Designing an antibody against CopZ

The target is CopZ, a small copper resistance protein from Pseudomonadota. The site lies mainly along its first helix and the cysteine-bearing loop that leads into it, with neighbouring helical segments at the edges.

Target sequence: MPTFDVRGMTCGHCVKAVTASIHELDPAARVDVDLAGGVVKVESDRPAEAIANAIVEAGYEARPVS

The starting binder is an antibody Fv: VH: EVKLEESGGGLVQPGGSLKLSCAASGFTLSDYFMSWVRQTPDKRLELVAATFSKRDLTYYPDSVKGRFTISRDRAKNTLYLQMSSLKSEDTAMYYCTRSEPHSPAPYAYWGQGTLVTVSA VL: DIVMTQSQKFMSTSVGDRVTVTCKASQNVLNILAWYQQKPGQSPKGLIYSATNRYSGVPDRFIGSGSGTDFTLTISNVQSGDLAEYFCQQDYTEHDTFGAGTKLELK

In silico complex, binder last:
């Protein structure tokens, strides 16, 4: 399951923006957000780079976790 | 002064359509997260649509997905909720709300609401 | 979906009293919990966010506490203007959800 380290995500409704951006890319994606850890886990067939770009377009910094 | 004014509610038959408006003043609508929250007759509150600041990204819960569309008109500084295939369980007071994109405080401002009644 | 439970639908109190409204989440929502007040005939108004922080203009007699699954709103020195319905809300997941409300009444 691709995992991303996401900075700037400090609010509950920020999760909605991140999740909406990922679902625009892949409507079938499963998105699990850990606000305390700043981590987003995504089940998707899309490349990790595309998912990271979707999180960045939502207004947050994203790095894949190796 | 922040002000949200909803309009366009009314009585509609099941299967019908209705478009709600929320006129915003005192701020630029596209700079904020905007939402529609409804309150059913038993007082239960439910988020039914959200749109996010300068982007056309949206969120809908499964109960209304495919039937409701949130949109905005930047020139008129107005938020809309287009409702179709209405059901009796959609009967509620519909509130326009504003949330700050980078604040942990949700639903910081609420309009006075507009009533939608879906009845045969 | 996370179910928010407010076990008391009604609570009776007197002016000057201290009253505690409870809210339980069906799973851990950290501190991402808000409280709203709705007076008769009015729209909801934010009271508390992040479990303990007051919205702008909210008197300090409104005190939020708790984390995880168990949360409380305490109103000290209850005033007649506090007669309203109180709702908790988790804002932890994309599908945020509200409790069914607790109505505060005078004895």
């Amino acid at each position: 399951m691709p995992t991303f380290d996401v900075r700037g995500m400090t609010c509950g409704h920020c999760v909605k923006a991140v999740t909406a951006s990922i679902h625009e890319l892949d409507p079938a994606a499963r998105v699990d957000v850990d606000l305390a850890g700043g981590v987003v886990k995504v089940e998707s067939d899309r490349p990790a780079e595309a998912i990271a770009n979707a999180i960045v377009e939502a207004g947050y910094e994203a790095r894949p976790v190796s | 002064e922040v002000k949200l004014e909803e309009s366009g509610g009314g009585l509609v038959q099941p299967g019908g359509s209705l478009k709600l408006s929320c006129a915003a003043s005192g701020f630029t609508l596209s700079d904020y997260f905007m939402s529609w929250v409804r309150q059913t007759p038993d007082k239960r509150l439910e988020l039914v649509a959200a749109t996010f600041s300068k982007r056309d990204l949206t969120y809908y819960p499964d109960s209304v997905k495919g039937r409701f569309t949130i949109s905005r008109d930047r020139a008129k500084n107005t938020l809309y909720l287009q409702m179709s295939s209405l059901k009796s369980e959609d009967t509620a007071m519909y509130y326009c709300t504003r949330s700050e994109p980078h604040s942990p405080a949700p639903y910081a401002y609420w309009g006075q609401g507009t009533l939608v009644t879906v009845s045969a | 979906d996370i179910v928010m439970t407010q076990s008391q639908k009604f609570m009776s109190t007197s002016v000057g009293d201290r009253v505690t409204v409870t809210c339980k989440a069906s799973q851990n929502v950290l501190n991402i919990l808000a409280w709203y007040q709705q007076k008769p005939g009015q729209s909801p108004k934010g009271l508390i966010y992040s479990a303990t922080n007051r919205y702008s203009g909210v008197p300090d007699r409104f005190i939020g506490s708790g984390s995880g699954t168990d949360f409380t709103l305490t109103i000290s020195n209850v005033q007649s203007g506090d007669l309203a319905e109180y709702f908790c809300q988790q804002d932890y997941t994309e599908h945020d959800t509200f409790g069914a409300g607790t109505k505060l009444e005078l004895k």

Residues are numbered sequentially along each chain, not by an antibody scheme. Every structure and change in binding described here is computed rather than measured.

At the start, heavy-chain Phe33, Phe52 and Leu57 lie along the target helix from His13 to Glu24, while light-chain Asp91 and Asp96 form salt bridges with target Lys16. Each design is built on, and compared with, the best so far, called the incumbent.

1. Q: Is the variant with heavy-chain Arg55 to Gly, in CDR-H2, predicted to bind the target more strongly? A: No, it appears comparable, and the incumbent stays. The arginine hydrogen-bonds to target Ser21 and rests against Glu57, whereas glycine makes no lasting contact. Those interactions seem to add little at this stage, perhaps because polar contacts must compete with water.

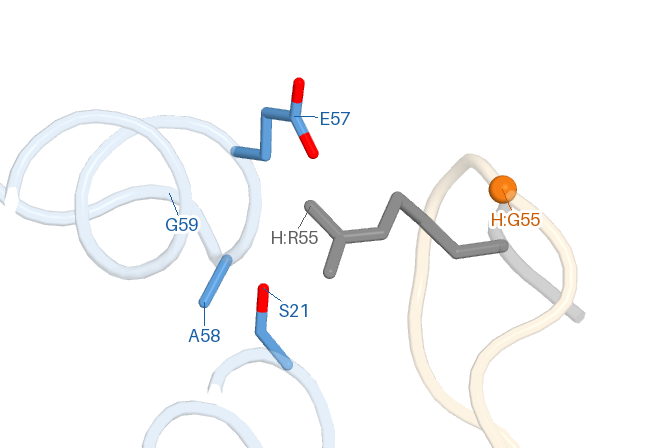
Heavy-chain Arg55 to Gly near target Ser21 and Glu57, with the old side chain in gray, the new in orange and target residues in blue. The close-ups each come from a single predicted structure, whose polar contacts are dashed; a bond that most other predictions lack is treated as absent in the text.

2. Q: True or false: heavy-chain Phe52 to Gly, in CDR-H2, makes the antibody a weaker binder. A: True, it is predicted to become weaker, so Phe52 stays. Its ring covers target Lys16, Ala17 and Ala20, where the small alanines let a flat side chain approach the helix. The variant cannot be placed reliably on the target, but loss of this nonpolar cover is a plausible cause.

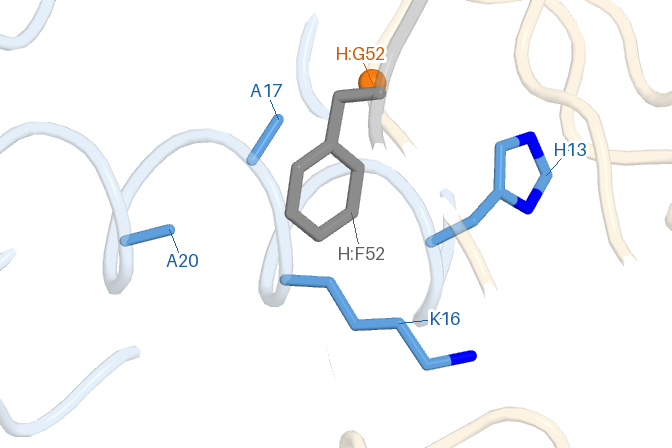
Heavy-chain Phe52 to Gly beside target Lys16, Ala17 and Ala20.

3. Q: Might a variant with heavy-chain Phe52 to Val and Leu57 to Asp, both in CDR-H2, be expected to bind more poorly? A: Yes, poorer binding is expected, and neither is kept. In the incumbent, Leu57 lies against target Ser21 and Glu24; the new contacts are uncertain. Valine may be too short to replace the ring, and aspartate may repel Glu24, but their effects cannot be separated.

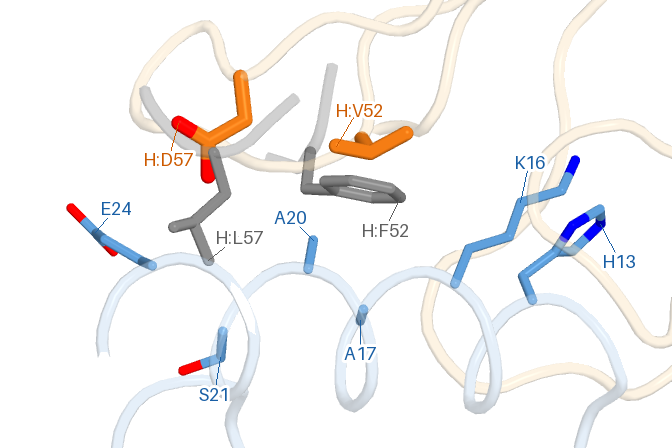
Heavy-chain Phe52 to Val and Leu57 to Asp with target Lys16, Ala17, Ala20, Ser21 and Glu24.

4. Q: What do heavy-chain Phe52 to Tyr and light-chain Leu30 to Ile, in CDR-L1, do to the strength of the complex? A: They are predicted to weaken it, and both are dropped. Leu30 has no persistent contact here, and the variant yields no dependable structure. Tyrosine's hydroxyl may sit badly against the target's alanines, although the light-chain substitution could also contribute.

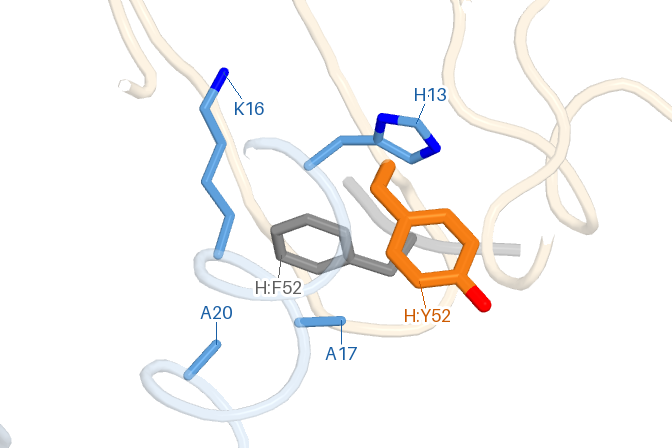
Heavy-chain Phe52 to Tyr beside target His13, Lys16, Ala17 and Ala20.

5. Q: How would binding shift with heavy-chain Phe33 to Trp, in CDR-H1, and Ala105 to Val, in CDR-H3? A: It is predicted to strengthen, and this design becomes the incumbent. Tryptophan keeps phenylalanine's contacts with target His13 and Ala17, and its larger ring also reaches Cys14. Ala105 only grazes His13, and valine has no lasting contact.

Elsewhere, heavy-chain Tyr59 meets target Lys16, heavy-chain Tyr107 meets His13, and heavy-chain His102 hydrogen-bonds to target Tyr60. Backbone hydrogen bonds from heavy-chain Glu100 and Ser103 to His13 disappear, as does the packing of light-chain Asp91 against target Gly12. Broader aromatic packing may explain the gain, but the credit belongs to the pair.

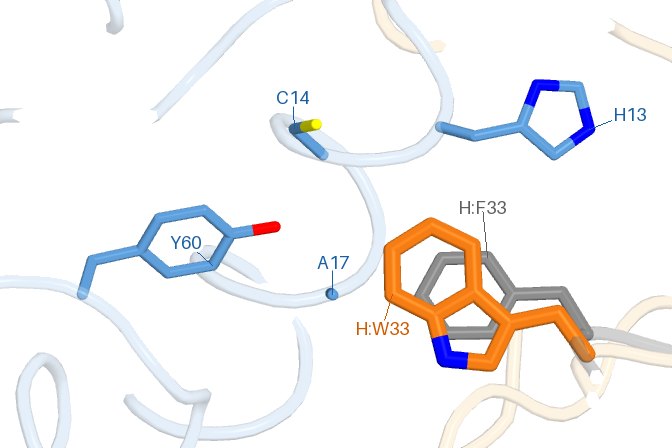
Heavy-chain Phe33 to Trp with target His13, Cys14, Ala17 and Tyr60.

6. Q: Is the variant with heavy-chain Pro104 to His, in CDR-H3, predicted to bind more strongly? A: No, it appears to bind far more weakly, so proline stays. Pro104 merely brushes target Thr10 and Cys11, too little to explain such a loss, and the variant's placement is unresolved. Proline may hold the loop in shape, or histidine may be too bulky here.

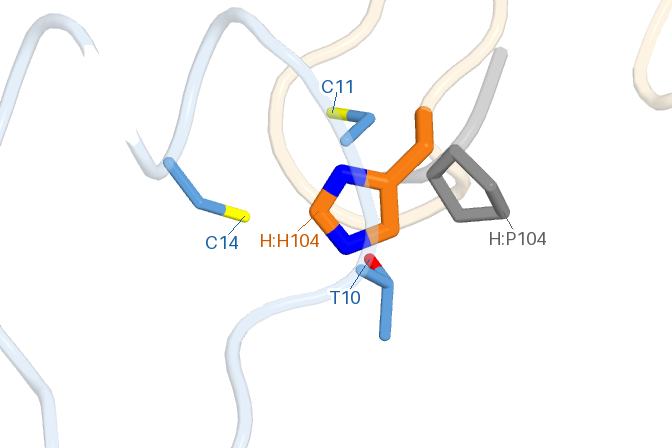
Heavy-chain Pro104 to His near target Thr10, Cys11 and Cys14.

7. Q: True or false: heavy-chain Tyr59 to Ser, in CDR-H2, with light-chain Leu30 to Trp makes a weaker binder. A: True, predicted binding is much weaker, and the incumbent stands. Tyr59 lies against target Lys16, and Leu30 now touches target Ala36. No trustworthy arrangement emerges for the variant. Serine probably uncovers the lysine's hydrocarbon stem, while tryptophan could crowd the edge of the site.

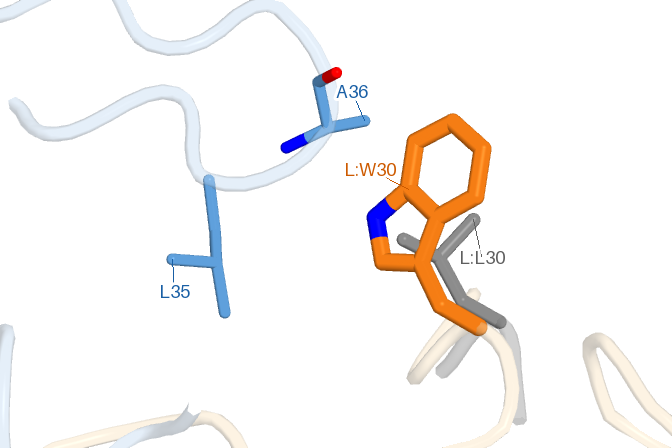
Light-chain Leu30 to Trp near target Leu35 and Ala36, with the variant overlaid on the earlier design's pose.

8. Q: Might the variant with light-chain Thr93 to Ser, in CDR-L3, be expected to bind more poorly? A: No; it is expected to bind better, and it becomes the incumbent. Both residues only skim target Gly12 and Lys16, so the contacts do not explain the gain. Removing threonine's methyl group might let the loop settle more comfortably.

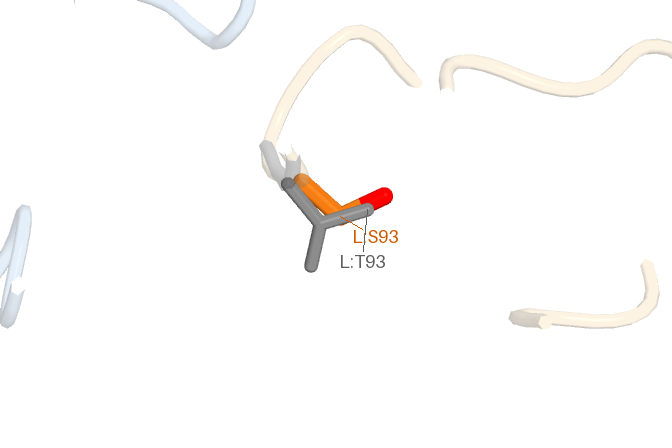
Light-chain Thr93 to Ser, with no target residue near enough to be drawn.

9. Q: What do heavy-chain Ser99 to Phe and His102 to Pro, both in CDR-H3, do to the strength of the complex? A: Nothing notable is predicted, so neither is adopted. Unlike serine, phenylalanine reaches target Cys11 and His13, and light-chain Asp91 gains contact with target Gly12 and a hydrogen bond to the His13 backbone. Proline, however, gives up histidine's packing and hydrogen bond with target Tyr60. The gains and losses may cancel, or all may be small.

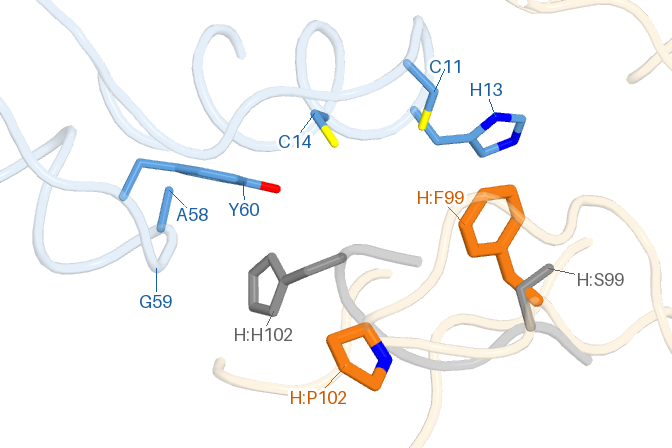
Heavy-chain Ser99 to Phe and His102 to Pro with target Cys11, His13 and Tyr60.

10. Q: How would binding shift if the binder took on heavy-chain Ser99 to Phe and light-chain His95 to Asn, in CDR-L3? A: It is predicted to weaken, leaving the incumbent in place. Phenylalanine gains contact with target His13 alone, and heavy-chain Arg55 loses a hydrogen bond to the backbone of target Glu57. Neither histidine nor asparagine at light-chain position 95 holds a target contact, so any effect there is presumably indirect.

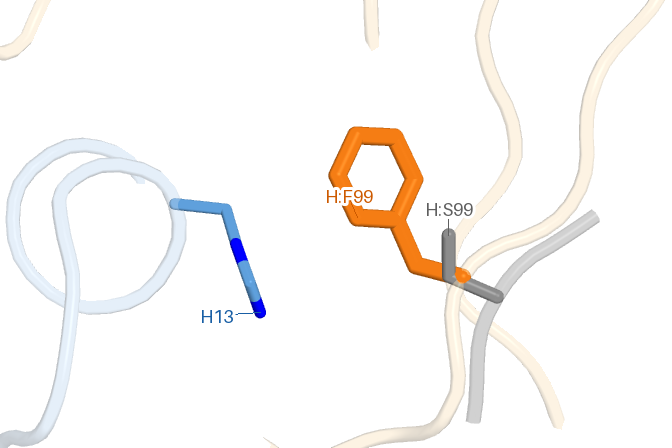
Heavy-chain Ser99 to Phe beside target His13.

11. Q: Is the variant with heavy-chain Tyr59 to Asp and light-chain Glu94 to Gln, in CDR-L3, predicted to bind more strongly? A: No, it appears far weaker and is set aside. Both original residues flank target Lys16; Glu94 also makes a backbone hydrogen bond to it and touches target Val15 and Thr19. The new contacts cannot be established. An acid near lysine sounds attractive, but short aspartate may not replace a ring's packing, and glutamine removes a nearby negative charge.

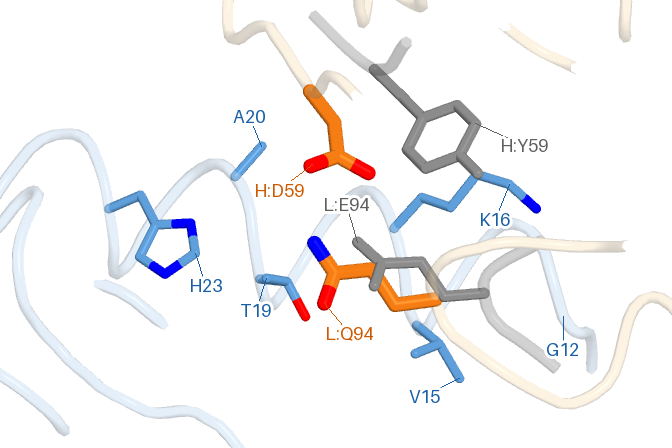
Heavy-chain Tyr59 to Asp and light-chain Glu94 to Gln around target Val15, Lys16 and Thr19.

12. Q: True or false: heavy-chain Ser99 to Phe with Pro106 to Gly, both in CDR-H3, makes a weaker binder. A: False, it is predicted to bind more strongly and becomes the incumbent. Phenylalanine settles against target Cys11 and His13, which serine does not engage, while position 106 has no lasting contact before or after. Heavy-chain Pro101 gains a backbone hydrogen bond to target Thr10, heavy-chain Val105 meets Cys11, and heavy-chain Tyr107 hydrogen-bonds to His13. Heavy-chain His102 releases target Tyr60, and heavy-chain Arg55 loses its bond to the backbone of target Glu57.

Glycine's flexibility may let the loop fit around the new ring. Neither substitution is tested alone, and the differing outcomes with Phe99 show how much its companions matter.

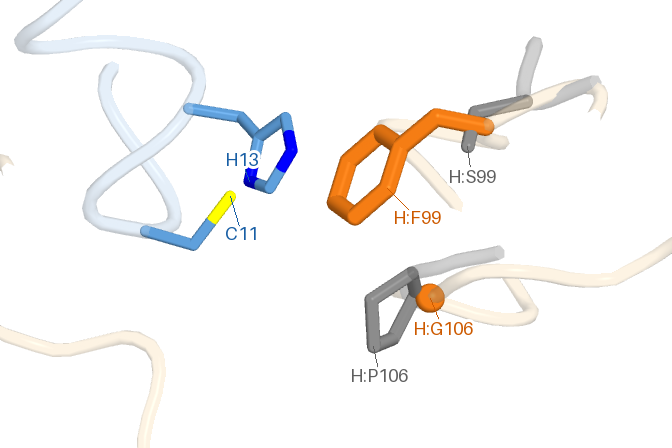
Heavy-chain Ser99 to Phe and Pro106 to Gly with target Cys11 and His13.

13. Q: Might a variant with heavy-chain Arg55 to Glu and light-chain Glu94 to Leu be expected to bind more poorly? A: Yes, much poorer binding is expected, and both are discarded. Arg55 now forms salt bridges with target Glu24 and Glu57, while Glu94 lies against target Val15 and Lys16. The variant has no reliable modelled position. Since removing the arginine is tolerated in design 1, likelier causes are repulsion between acids, loss of the charge beside Lys16, or both.

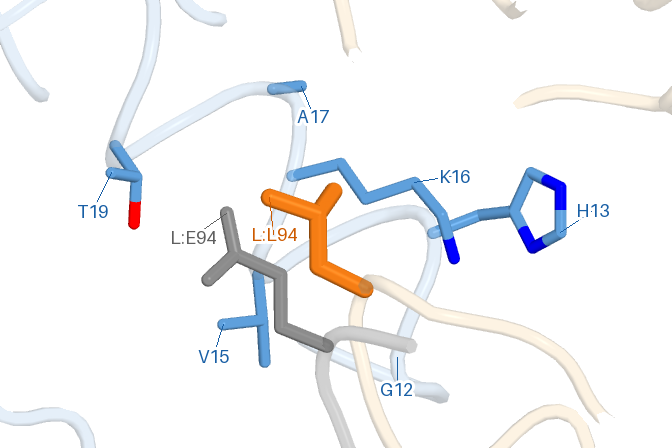
Light-chain Glu94 to Leu near target Val15, Lys16 and Thr19, with the variant overlaid on the earlier design's pose.

14. Q: What do heavy-chain Ser53 to Gly, in CDR-H2, and Pro101 to Ser, in CDR-H3, do to the strength of the complex? A: Nothing notable is predicted, and the incumbent remains. Position 53 has no sustained target contact either way. Serine at 101 keeps the hydrogen bond to target Thr10, which uses the backbone and so need not depend on a particular side chain.

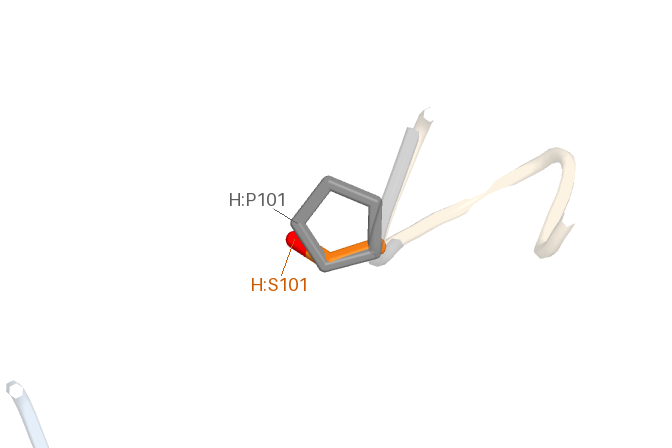
Heavy-chain Pro101 to Ser, with no target residue close enough to show.

15. Q: How would binding shift with heavy-chain Leu29 to Ile, in CDR-H1, and His102 to Pro? A: It is not expected to shift, and neither is carried forward. Neither residue at 29 engages the target, and proline forfeits only histidine's glancing contact with target Gly8 and Thr10. Heavy-chain Leu47 leaves target Lys16, and heavy-chain Arg55 and Pro101 lose their hydrogen bonds to target Ser21 and Thr10, suggesting that these interactions are dispensable.

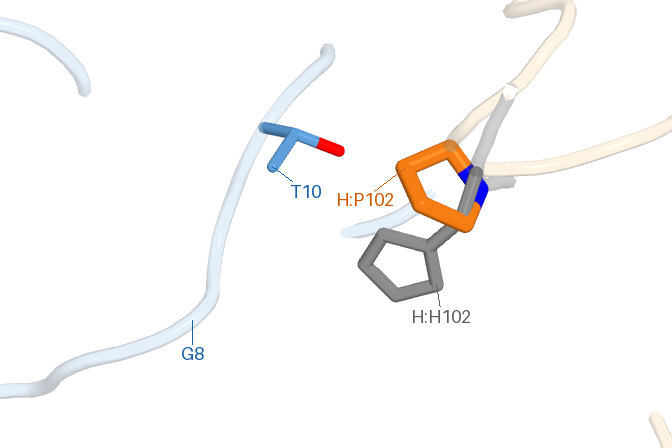
Heavy-chain His102 to Pro near target Gly8 and Thr10.

16. Q: Is the variant with heavy-chain Tyr107 to Phe, in CDR-H3, and light-chain Tyr92 to Val, in CDR-L3, predicted to bind more strongly? A: No, it appears to bind far more weakly, so both tyrosines stay. Phenylalanine still touches target His13 but lacks the hydroxyl to hydrogen-bond with it. Valine, though smaller than tyrosine, still meets target Leu35.

Heavy-chain Val105 and light-chain Asp91 lose target Cys11, and heavy-chain Pro101 loses Thr10, while heavy-chain His102 regains target Tyr60. Either substitution may loosen the fit around the target's cysteine loop.

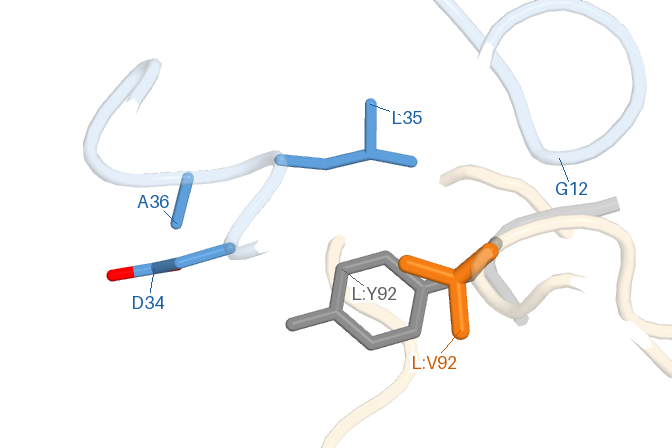
Light-chain Tyr92 to Val with target Gly12, Asp34, Leu35 and Ala36.

17. Q: True or false: light-chain Asp91 to Pro, in CDR-L3, makes a weaker binder. A: True, predicted binding falls sharply, and aspartate is retained. Asp91 nestles against target Cys11, Gly12 and His13, hydrogen-bonds to the Gly12 backbone and to both backbone and side chain of His13, and forms a salt bridge with Lys16. The variant's arrangement is uncertain, but proline has neither a carboxylate nor a backbone NH, so it probably dismantles this network and may distort the loop.

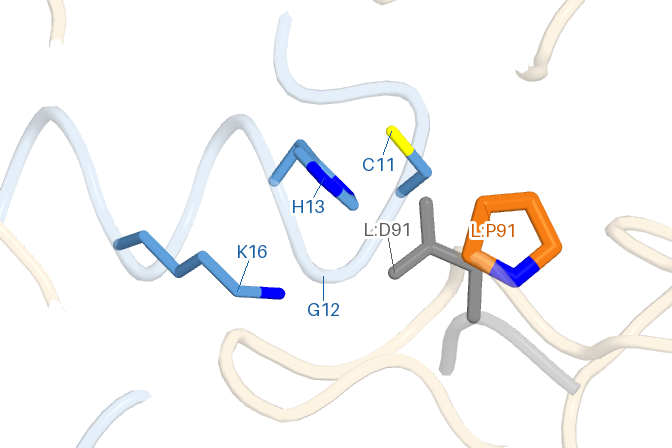
Light-chain Asp91 to Pro near target Cys11, Gly12, His13 and Lys16, with the variant overlaid on the earlier design's pose.

18. Q: Might heavy-chain Pro101 to Ser alone be expected to give poorer binding? A: No; predicted binding is similar, and the incumbent holds. The backbone hydrogen bond to target Thr10 fades to a light touch, while heavy-chain Arg55 gains one to the backbone of target Glu57. As in design 14, proline does not seem essential here.

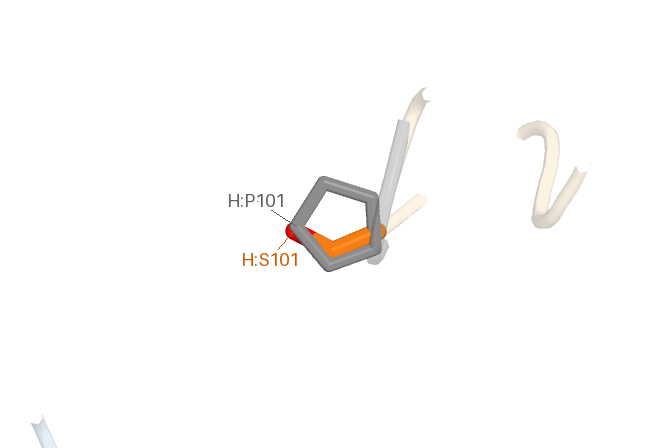
Heavy-chain Pro101 to Ser, with no target residue within drawing range.

The best design overall is design 12, carrying heavy-chain Phe33 to Trp, Ser99 to Phe, Ala105 to Val and Pro106 to Gly, plus light-chain Thr93 to Ser. It is predicted to bind far better than the start, with moderate confidence in its modelled interface.

Final sequence: VH: EVKLEESGGGLVQPGGSLKLSCAASGFTLSDYWMSWVRQTPDKRLELVAATFSKRDLTYYPDSVKGRFTISRDRAKNTLYLQMSSLKSEDTAMYYCTRFEPHSPVGYAYWGQGTLVTVSA VL: DIVMTQSQKFMSTSVGDRVTVTCKASQNVLNILAWYQQKPGQSPKGLIYSATNRYSGVPDRFIGSGSGTDFTLTISNVQSGDLAEYFCQQDYSEHDTFGAGTKLELK

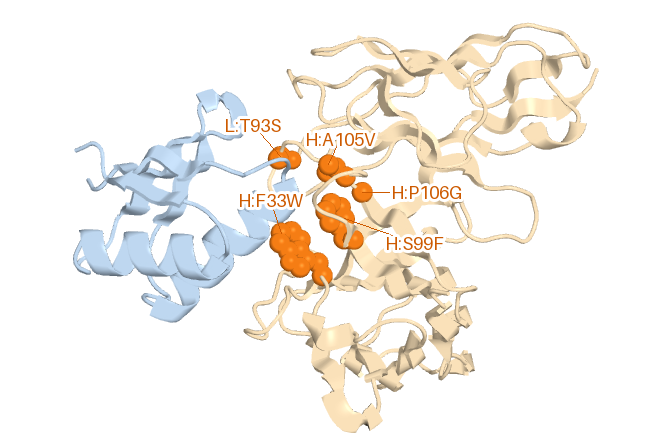
The final complex, with the target pale blue, the binder pale orange and side chains that differ from the start as orange spheres.

The predictions favor a binder that surrounds target His13 and Lys16. Around His13 and the neighbouring cysteines, they favor aromatic side chains at heavy-chain Trp33, Phe99 and Tyr107, with Phe99 accompanied by Gly106. Around Lys16, they favor rings at heavy-chain Phe52 and Tyr59 and acids at light-chain Asp91 and Glu94, with a small serine at light-chain 93; light-chain Asp96 adds a salt bridge that goes untested. Of these, only Phe52, Asp91 and Ser93 have support from single substitutions.

Heavy-chain positions 101 and 102 appear tolerant of the changes tried. The predictions argue against shrinking heavy-chain Phe52, putting histidine in place of heavy-chain Pro104, or putting proline at light-chain 91. With the caution due to paired substitutions, they also discourage replacing the interface tyrosines, removing negative charge beside target Lys16, and pointing acids toward target Glu24 and Glu57.